# A nanobody against a Nitrospira carrier domain

The target was a carrier domain-containing protein from Nitrospira sp.: MVNNAIEERVREIILERVPKSRKEGLGSTDQLLSGGLLDSLGILDVVTILEQTFDLTVDDEELVPENFESIESISAFIHKKRGAAESGPSKDV

The starting binder was a 112-residue nanobody: EVQLVESGGGLVQAGGSLRLSCVASGISPRLRYAAWYRQPPGNERDWVATILLRETEYADSVKGRFTVSRDNAKNTLYLQMNSLEPEDTATYYCWDGLRKIWGQGTLVTVSS

The two are predicted to dock like this:
């Protein structure tokens, strides 16, 4: 509920990048890398779009499966990064 | 959007060295998948080297002489070019493989 907008935006970004045949069955916990939905370059492309969309920076050390293996994982990661970053001037994404 | 600006080109004698820089600027300009290309006068643009996160690959013609590296804090891609030959004369371009954008190039001229 708190992250519905984040998850919806993440879902949109992911759906643009997975095979058409896999779009209609894609659940929030489906495994993006190990499930063959995206390759390593696809994940990096998603990371670039997420950084731009949510105005955040992903460190190379954060590029691990636990953060990017599913729509749910990505959404939780973004929520955590935005919570840590919200002490300064407001940013709309 | 991100912009790429190359620098460090110039005239150098054969056997010499140059270090090229490509500075990325803009929103989230981190270069995770990037490459150097070169275009000799009157020829097509040729691949030189690629960096994907920490992995590097090189064209056979430059292997052992050129080194690509990246400084994430400065959003800068480097190409260290050693043992330069006249055949290395070209305009060198930085390429961002995720955003599919090019810099404007920096000219390297290697004299005999």
């Amino acid at each position: 509920m708190v992250n519905n907008a984040i998850e919806e935006r993440v879902r949109e970004i992911i759906l643009e990048r997975v095979p058409k045949s896999r779009k209609e069955g894609l659940g929030s916990t489906d495994q993006l890398l190990s499930g063959g939905l995206l390759d390593s370059l696809g994940i990096l492309d998603v990371v670039t779009i997420l950084e731009q969309t949510f105005d955040l920076t992903v460190d190379d050390e954060e590029l691990v499966p636990e953060n990017f293996e599913s729509i749910e994982s990505i959404s939780a990661f973004i929520h955590k990064k935005r919570g840590a970053a919200e002490s300064g001037p407001s940013k709309d994404v | 959007e991100v912009q790429l600006v190359e620098s460090g080109g110039g005239l150098v004698q054969a056997g010499g060295s140059l270090r090229l820089s490509c500075v990325a600027s803009g929103i989230s300009p981190r270069l995770r998948y990037a490459a150097w290309y070169r275009q000799p006068p009157g020829n097509e643009r040729d691949w030189v080297a690629t960096i994907l996160l920490r992995e590097t690959e090189y064209a056979d013609s430059v292997k052992g002489r050129f080194t690509v590296s990246r400084d994430n804090a400065k959003n800068t891609l480097y190409l260290q070019m050693n043992s330069l030959e006249p055949e290395d004369t070209a305009t060198y371009y930085c390429w961002d493989g995720l955003r599919k954008i090019w810099g404007q190039g920096t000219l390297v001229t290697v004299s005999s």

The site ran from a helical face bearing target L41, L44, D45, V47, T48, E51 and Q52, through the loop from D55 to D59, to D60 and L63. Numbering is sequential along each chain, with no antibody scheme applied.

At the start, nanobody Y33 and L52 lay against target L41, L98 against L44, and L53 against L44 and L63. Nanobody R30, R32 and R70 formed salt bridges with target D60, which also took a hydrogen bond from N72. R32 additionally bonded to target E51 and the V58 backbone, while S28 rested on Q52.

All structures and binding changes described here were computed, not measured at the bench. Each variant was compared with the parent, the best design up to that point, and its substitutions were carried forward only if it scored higher.

## CDR1 and CDR3 across the site

S28E/R30Y in CDR1 was predicted to impair binding. The variant could not be placed reliably, so its contacts were unknown. It exchanged the arginine paired with target D60 for a neutral ring and added a carboxylate near an acidic surface; either could have been responsible.

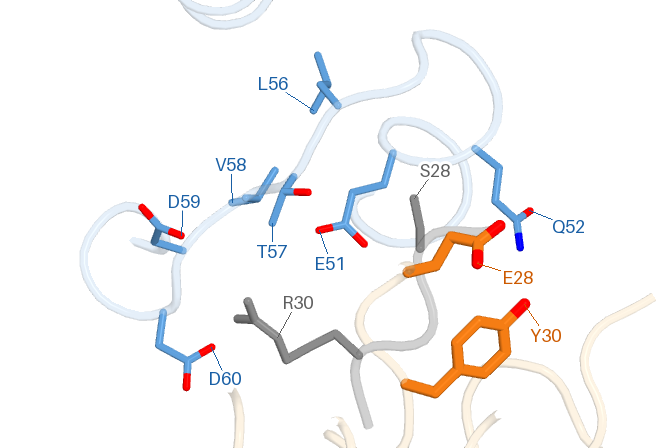
S28E/R30Y laid onto the parent's pose near target Q52 and D60, with old side chains in gray, new ones in orange and target residues in blue. These views use one predicted model apiece and draw its polar contacts as dashes; a bond that most other predictions lack is treated as absent in the text.

L98K in CDR3 scored below the parent, also without a trustworthy pose. The leucine had packed against target L44, and a charged lysine was probably a poor partner for that hydrocarbon surface, even with D45 nearby.

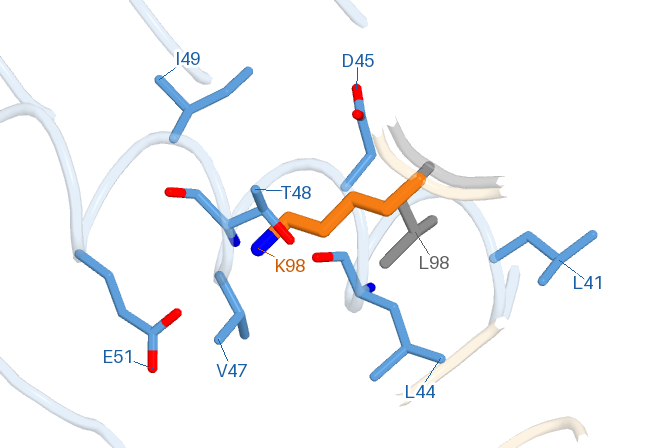
L98K laid onto the parent's pose beside target L41, L44 and D45.

R30S was predicted to be harmful and left the docking uncertain. Serine has neither the charge nor the reach for the former salt bridge to target D60, which suggested that this arginine helped hold CDR1 in place.

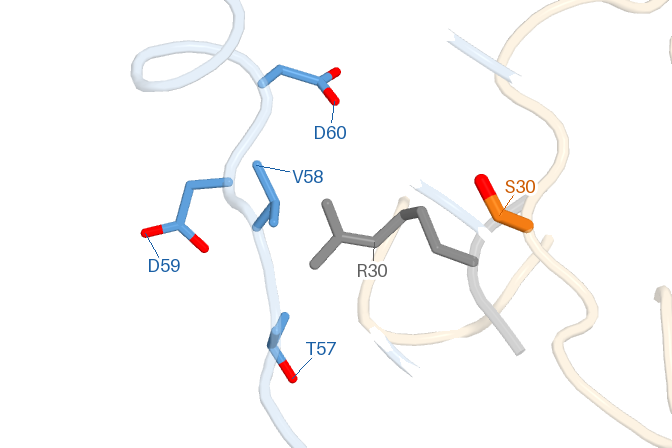
R30S near target T57, V58, D59 and D60.

## CDR1 at the helix end and adjoining loop

S28H/L53I was predicted to improve binding and became the parent. Where serine had only packed on target Q52, histidine lay across E51, Q52, D55 and L56, hydrogen bonding to D55 and to the E51 and L56 backbones. In CDR2, I53 kept the contact with target L44 but lost L63. A polar ring seemed well suited to the exposed backbone at the helix end, although neither substitution was tested alone.

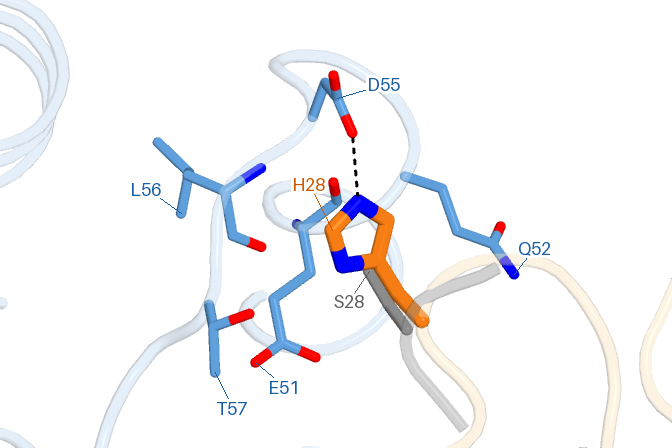
S28H beside target E51, Q52, D55 and L56.

R30Y/R99M scored far below this parent, with no dependable pose. R30 had by then been hydrogen bonding to the target V58 backbone, and R99 in CDR3 had rested on T48. Removing two positive charges facing an acidic target was a plausible cause.

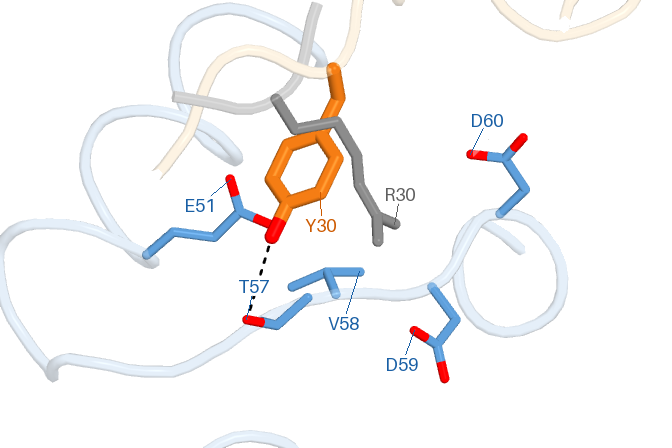
R30Y near target E51, V58 and D60.

R32Q/I53F was predicted to impair binding severely, and no convincing complex emerged. Glutamine could not replace the salt bridge from R32 to target E51, and the arginine's bond to the V58 backbone was also at risk. Phenylalanine may separately have been too bulky where I53 had met target L44.

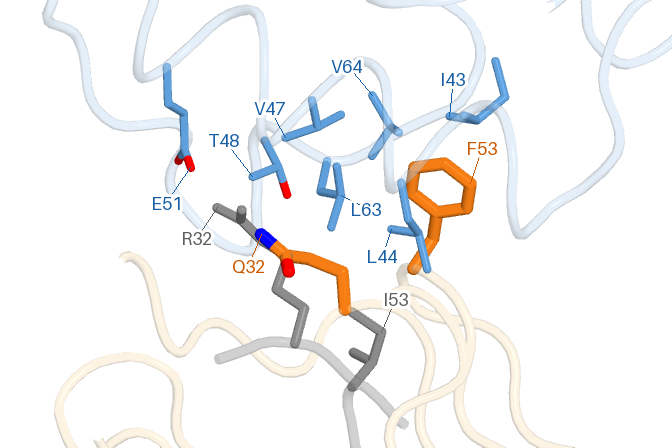
R32Q/I53F near target L44, V47, E51 and L63.

I27Y was predicted to be helpful and was carried forward. Isoleucine had only grazed target Q52. Tyrosine packed against it, made hydrogen bonds with it involving the backbone of each partner, and added another to D55. A broad ring tipped with a hydroxyl apparently suited this polar edge.

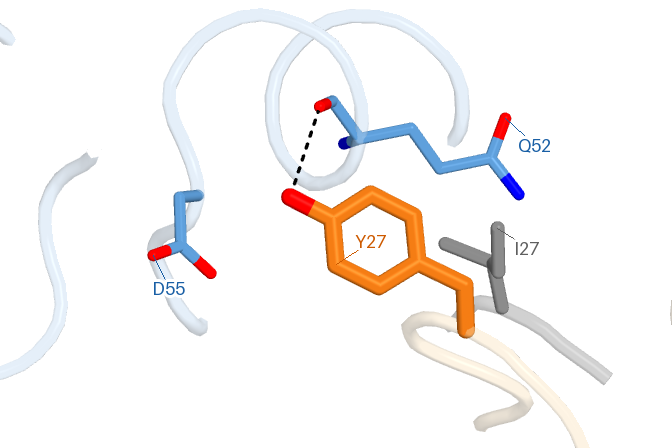
I27Y beside target Q52 and D55.

R32L/L52I scored below the parent. L32 packed on target V47 and T48 in place of the bonds to E51 and the V58 backbone, while I52 only brushed L41 and L44, where leucine had sat firmly on L41. Nanobody R30 picked up salt bridges to E51 and D60, and R54 one to D60, but these apparently did not compensate.

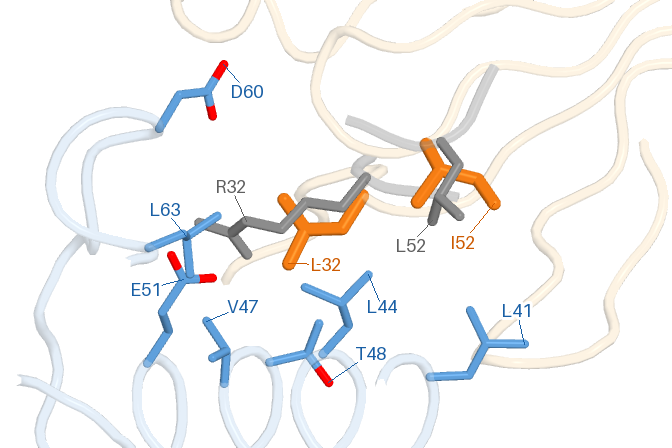
R32L/L52I near target L41, V47, T48 and E51.

Y27I/H28I was predicted to be very harmful. Both isoleucines packed on target Q52, but the hydrogen bonds to E51, Q52 and D55 disappeared, as did the one from nanobody R30 to the V58 backbone. Nonpolar bulk alone seemed insufficient at the helix end.

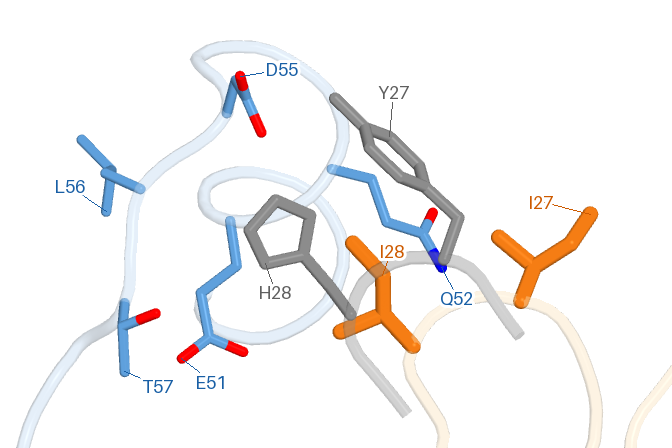
Y27I/H28I beside target E51, Q52, D55 and L56.

## CDR2 beside target D60

I53M left predicted binding about unchanged, so isoleucine stayed. Methionine preserved the packing on target L44 and D60 and also reached L63, an extra contact that seemed to count for little.

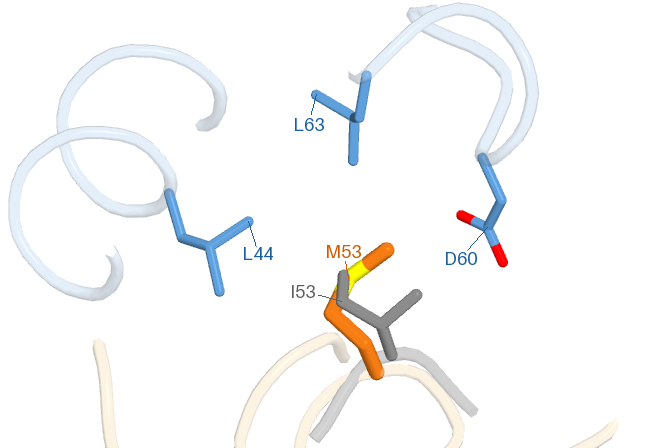
I53M near target L44, D60 and L63.

R54K was predicted to be harmless, and was not adopted. Arginine had made only glancing contact with target D60, and lysine made no persistent contact. With the charge conserved, there was probably little to lose.

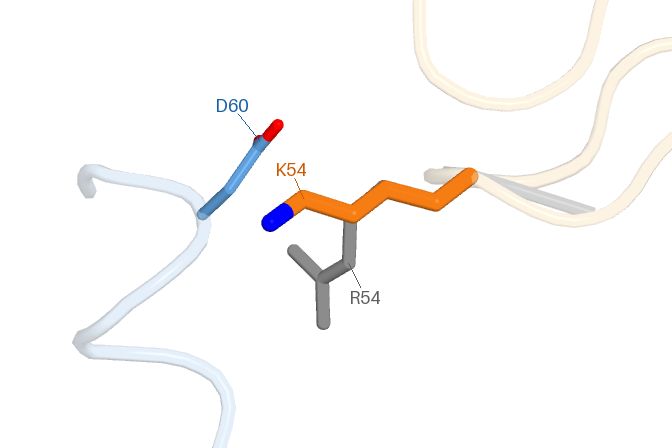
R54K near target D60.

## CDR3 and the leucine patch

G97Y/L98V scored above the parent and replaced it. Y97 lightly touched target L41, where glycine had made no steady contact, and V98 packed on D45 as well as L44. Nanobody Y33 also gained contact with L44, while I53 lost it. The pair may have let the leucine patch settle more snugly against the binder, but their contributions could not be separated.

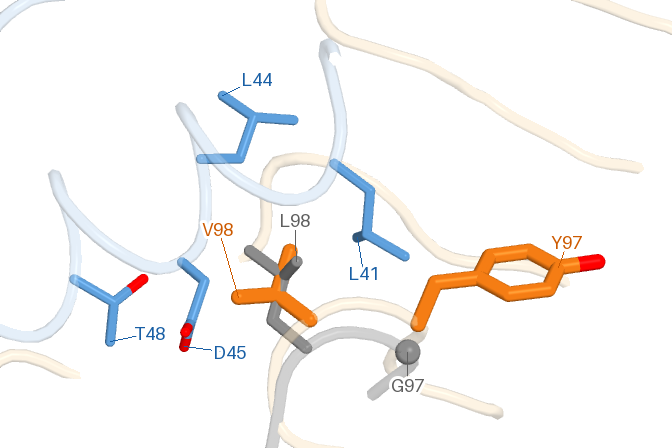
G97Y/L98V beside target L41, L44, D45 and T48.

I53T/V98Q was predicted to impair binding greatly. Q98 stayed on target L44 and hydrogen bonded to its backbone and to T48, but left D45. T53 shifted from target D60 to L44, and L52 regained L41. Meanwhile, Y33 lost L44 and Y27 lost its backbone bond to Q52. The new polar contacts may have come at the expense of the wider fit.

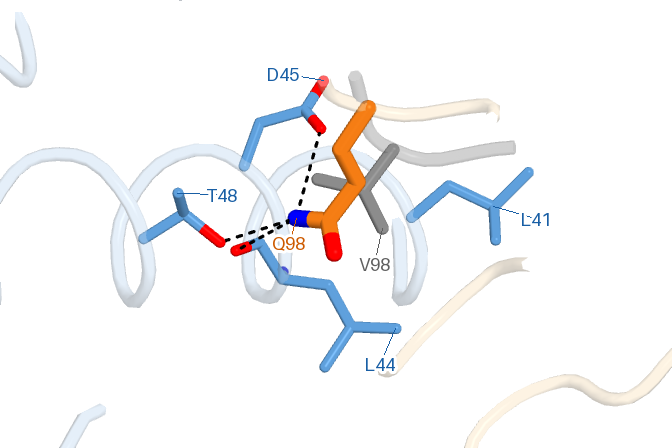
V98Q beside target L44, D45 and T48.

## Aromatic and arginine positions in CDR1 and CDR3

Y27R/R30F scored well below the parent. R27 still packed on target Q52 and formed a salt bridge with D55, while F30 lay on E51 and T57 without the arginine's bond to the V58 backbone. That loss fitted the earlier results at position 30, though replacing the tyrosine may also have contributed.

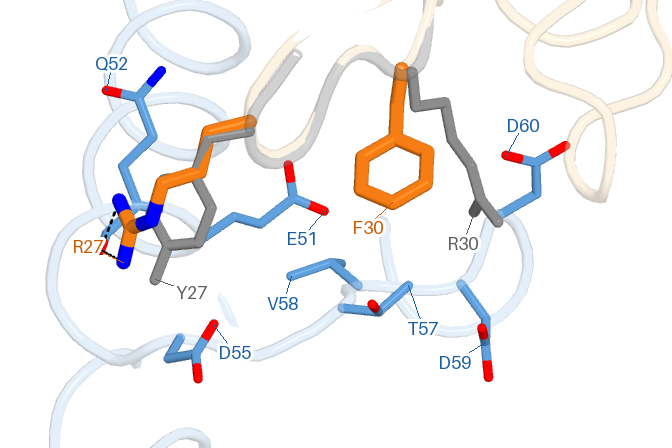
Y27R/R30F near target Q52, D55, E51 and T57.

Y97W scored about level with the parent, which was retained. Like tyrosine, tryptophan only skimmed target L41, so the larger ring apparently found nothing more to grip.

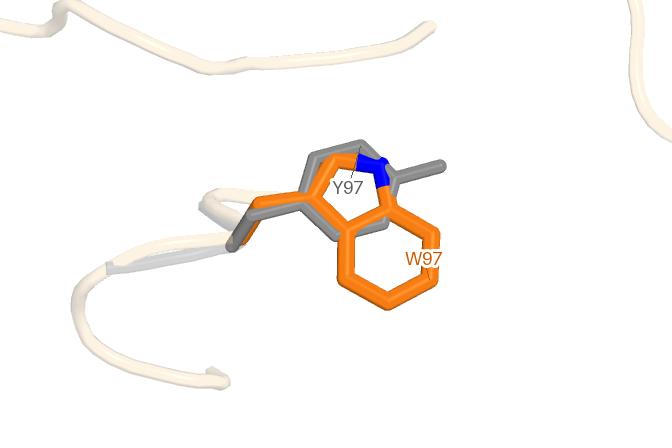
Y97W, with no target residue close enough to be drawn.

For Y27F/V98S, the prediction was a large loss of binding. F27 kept its packing and backbone bond to target Q52, but without a hydroxyl it merely rested against D55. S98 gave up the packing on L44 and only brushed D45 and T48. Y33 also lost L44, although L52 met L41 and R99 met T48. Both ends of the interface had changed, so either substitution could have been at fault.

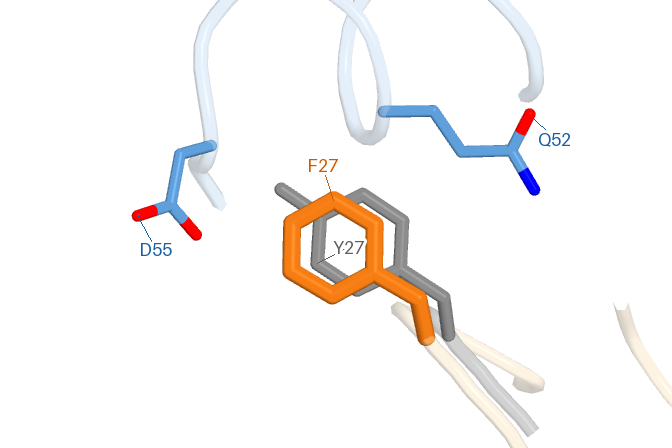
Y27F beside target Q52 and D55.

R32P/Y97W was predicted to be strongly harmful. P32 packed on target L44, abandoning E51 and the V58 backbone, although R30 gained a salt bridge to D60. W97 again only grazed L41. Since Y97W alone had been neutral, the proline was the likely cause, through lost bonds or a constrained CDR1 backbone.

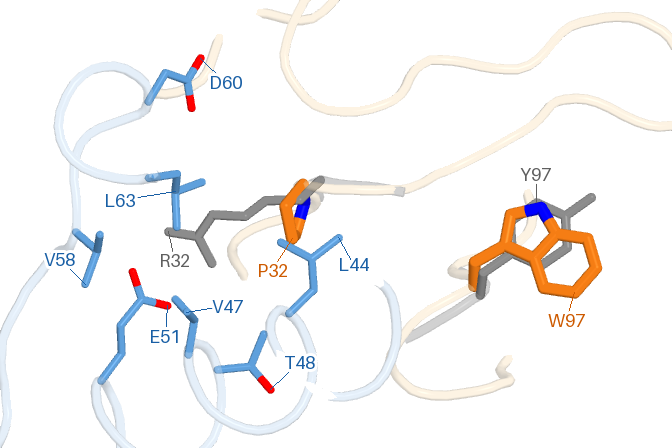
R32P/Y97W with target L44, E51, V58 and D60.

Y27L/Y33M fell far below the parent in predicted binding. L27 scarcely reached target Q52 and lost the bond to D55, while M33 only skimmed L41 and L44, which the tyrosine had covered. R32 gained contacts with target D60 and L63, but these apparently could not make up for the two rings.

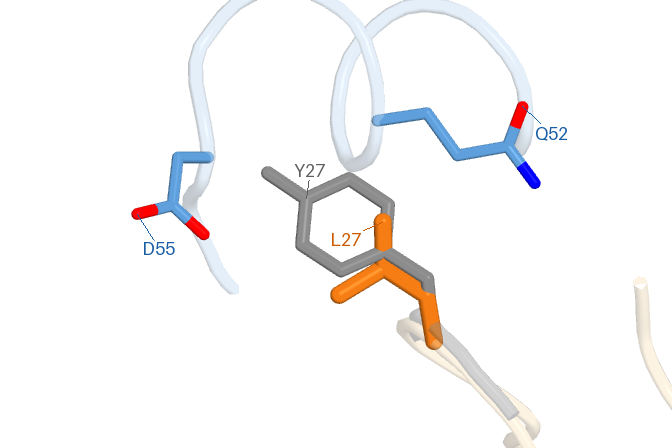
Y27L near target Q52 and D55.

Y27R/Y33N was predicted to impair binding sharply. R27 retained only the backbone bond to target Q52, this time with no salt bridge to D55. N33 touched L44 and hydrogen bonded to D45 but left L41. Nanobody R32 gained a salt bridge to D60 as R70 lost its own. Reduced packing at both substituted positions was a plausible explanation.

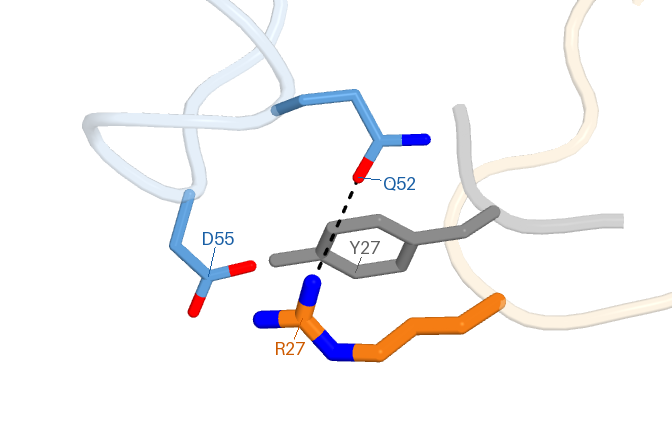
Y27R near target Q52 and D55.

## The whole interface

The best design carried I27Y/S28H/L53I/G97Y/L98V and scored far above the start, with a confidently predicted interface: EVQLVESGGGLVQAGGSLRLSCVASGYHPRLRYAAWYRQPPGNERDWVATILIRETEYADSVKGRFTVSRDNAKNTLYLQMNSLEPEDTATYYCWDYVRKIWGQGTLVTVSS

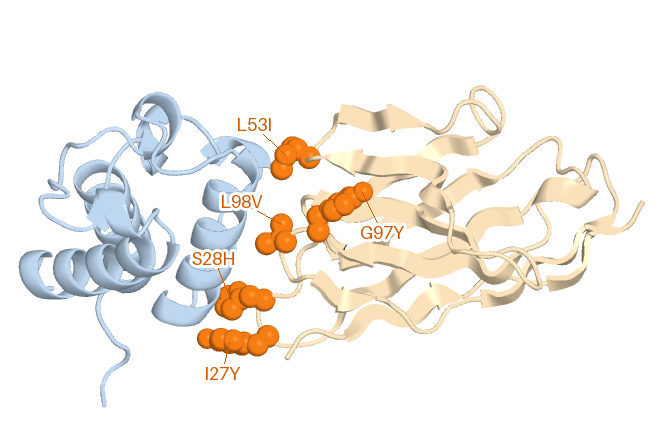
The final complex, with the target in pale blue, the nanobody in pale orange and side chains that differ from the start as orange spheres.

At the helix end, the predictions favored rings able to hydrogen bond: nanobody Y27 against target Q52 and D55, and H28 across E51, Q52, D55 and L56. The evidence was most direct for Y27, whose gain came from a single substitution.

Along the acidic stretch, they favored keeping nanobody R30 and R32, both bonded to the target V58 backbone, with R32 also paired to E51. Every variant lacking either arginine scored lower. Target D60 was held by R54, R70 and N72, although position 54 had accepted lysine and the two framework residues were never varied.

Over target L41 and L44, the predictions favored the ring of Y33 and a compact nonpolar residue such as V98. Position 53 tolerated isoleucine or methionine, and position 97 tyrosine or tryptophan. The changes to avoid were removing the CDR1 arginines, making the helix-end contacts purely nonpolar, and placing charged or polar side chains on the leucine patch, even where they formed a new hydrogen bond.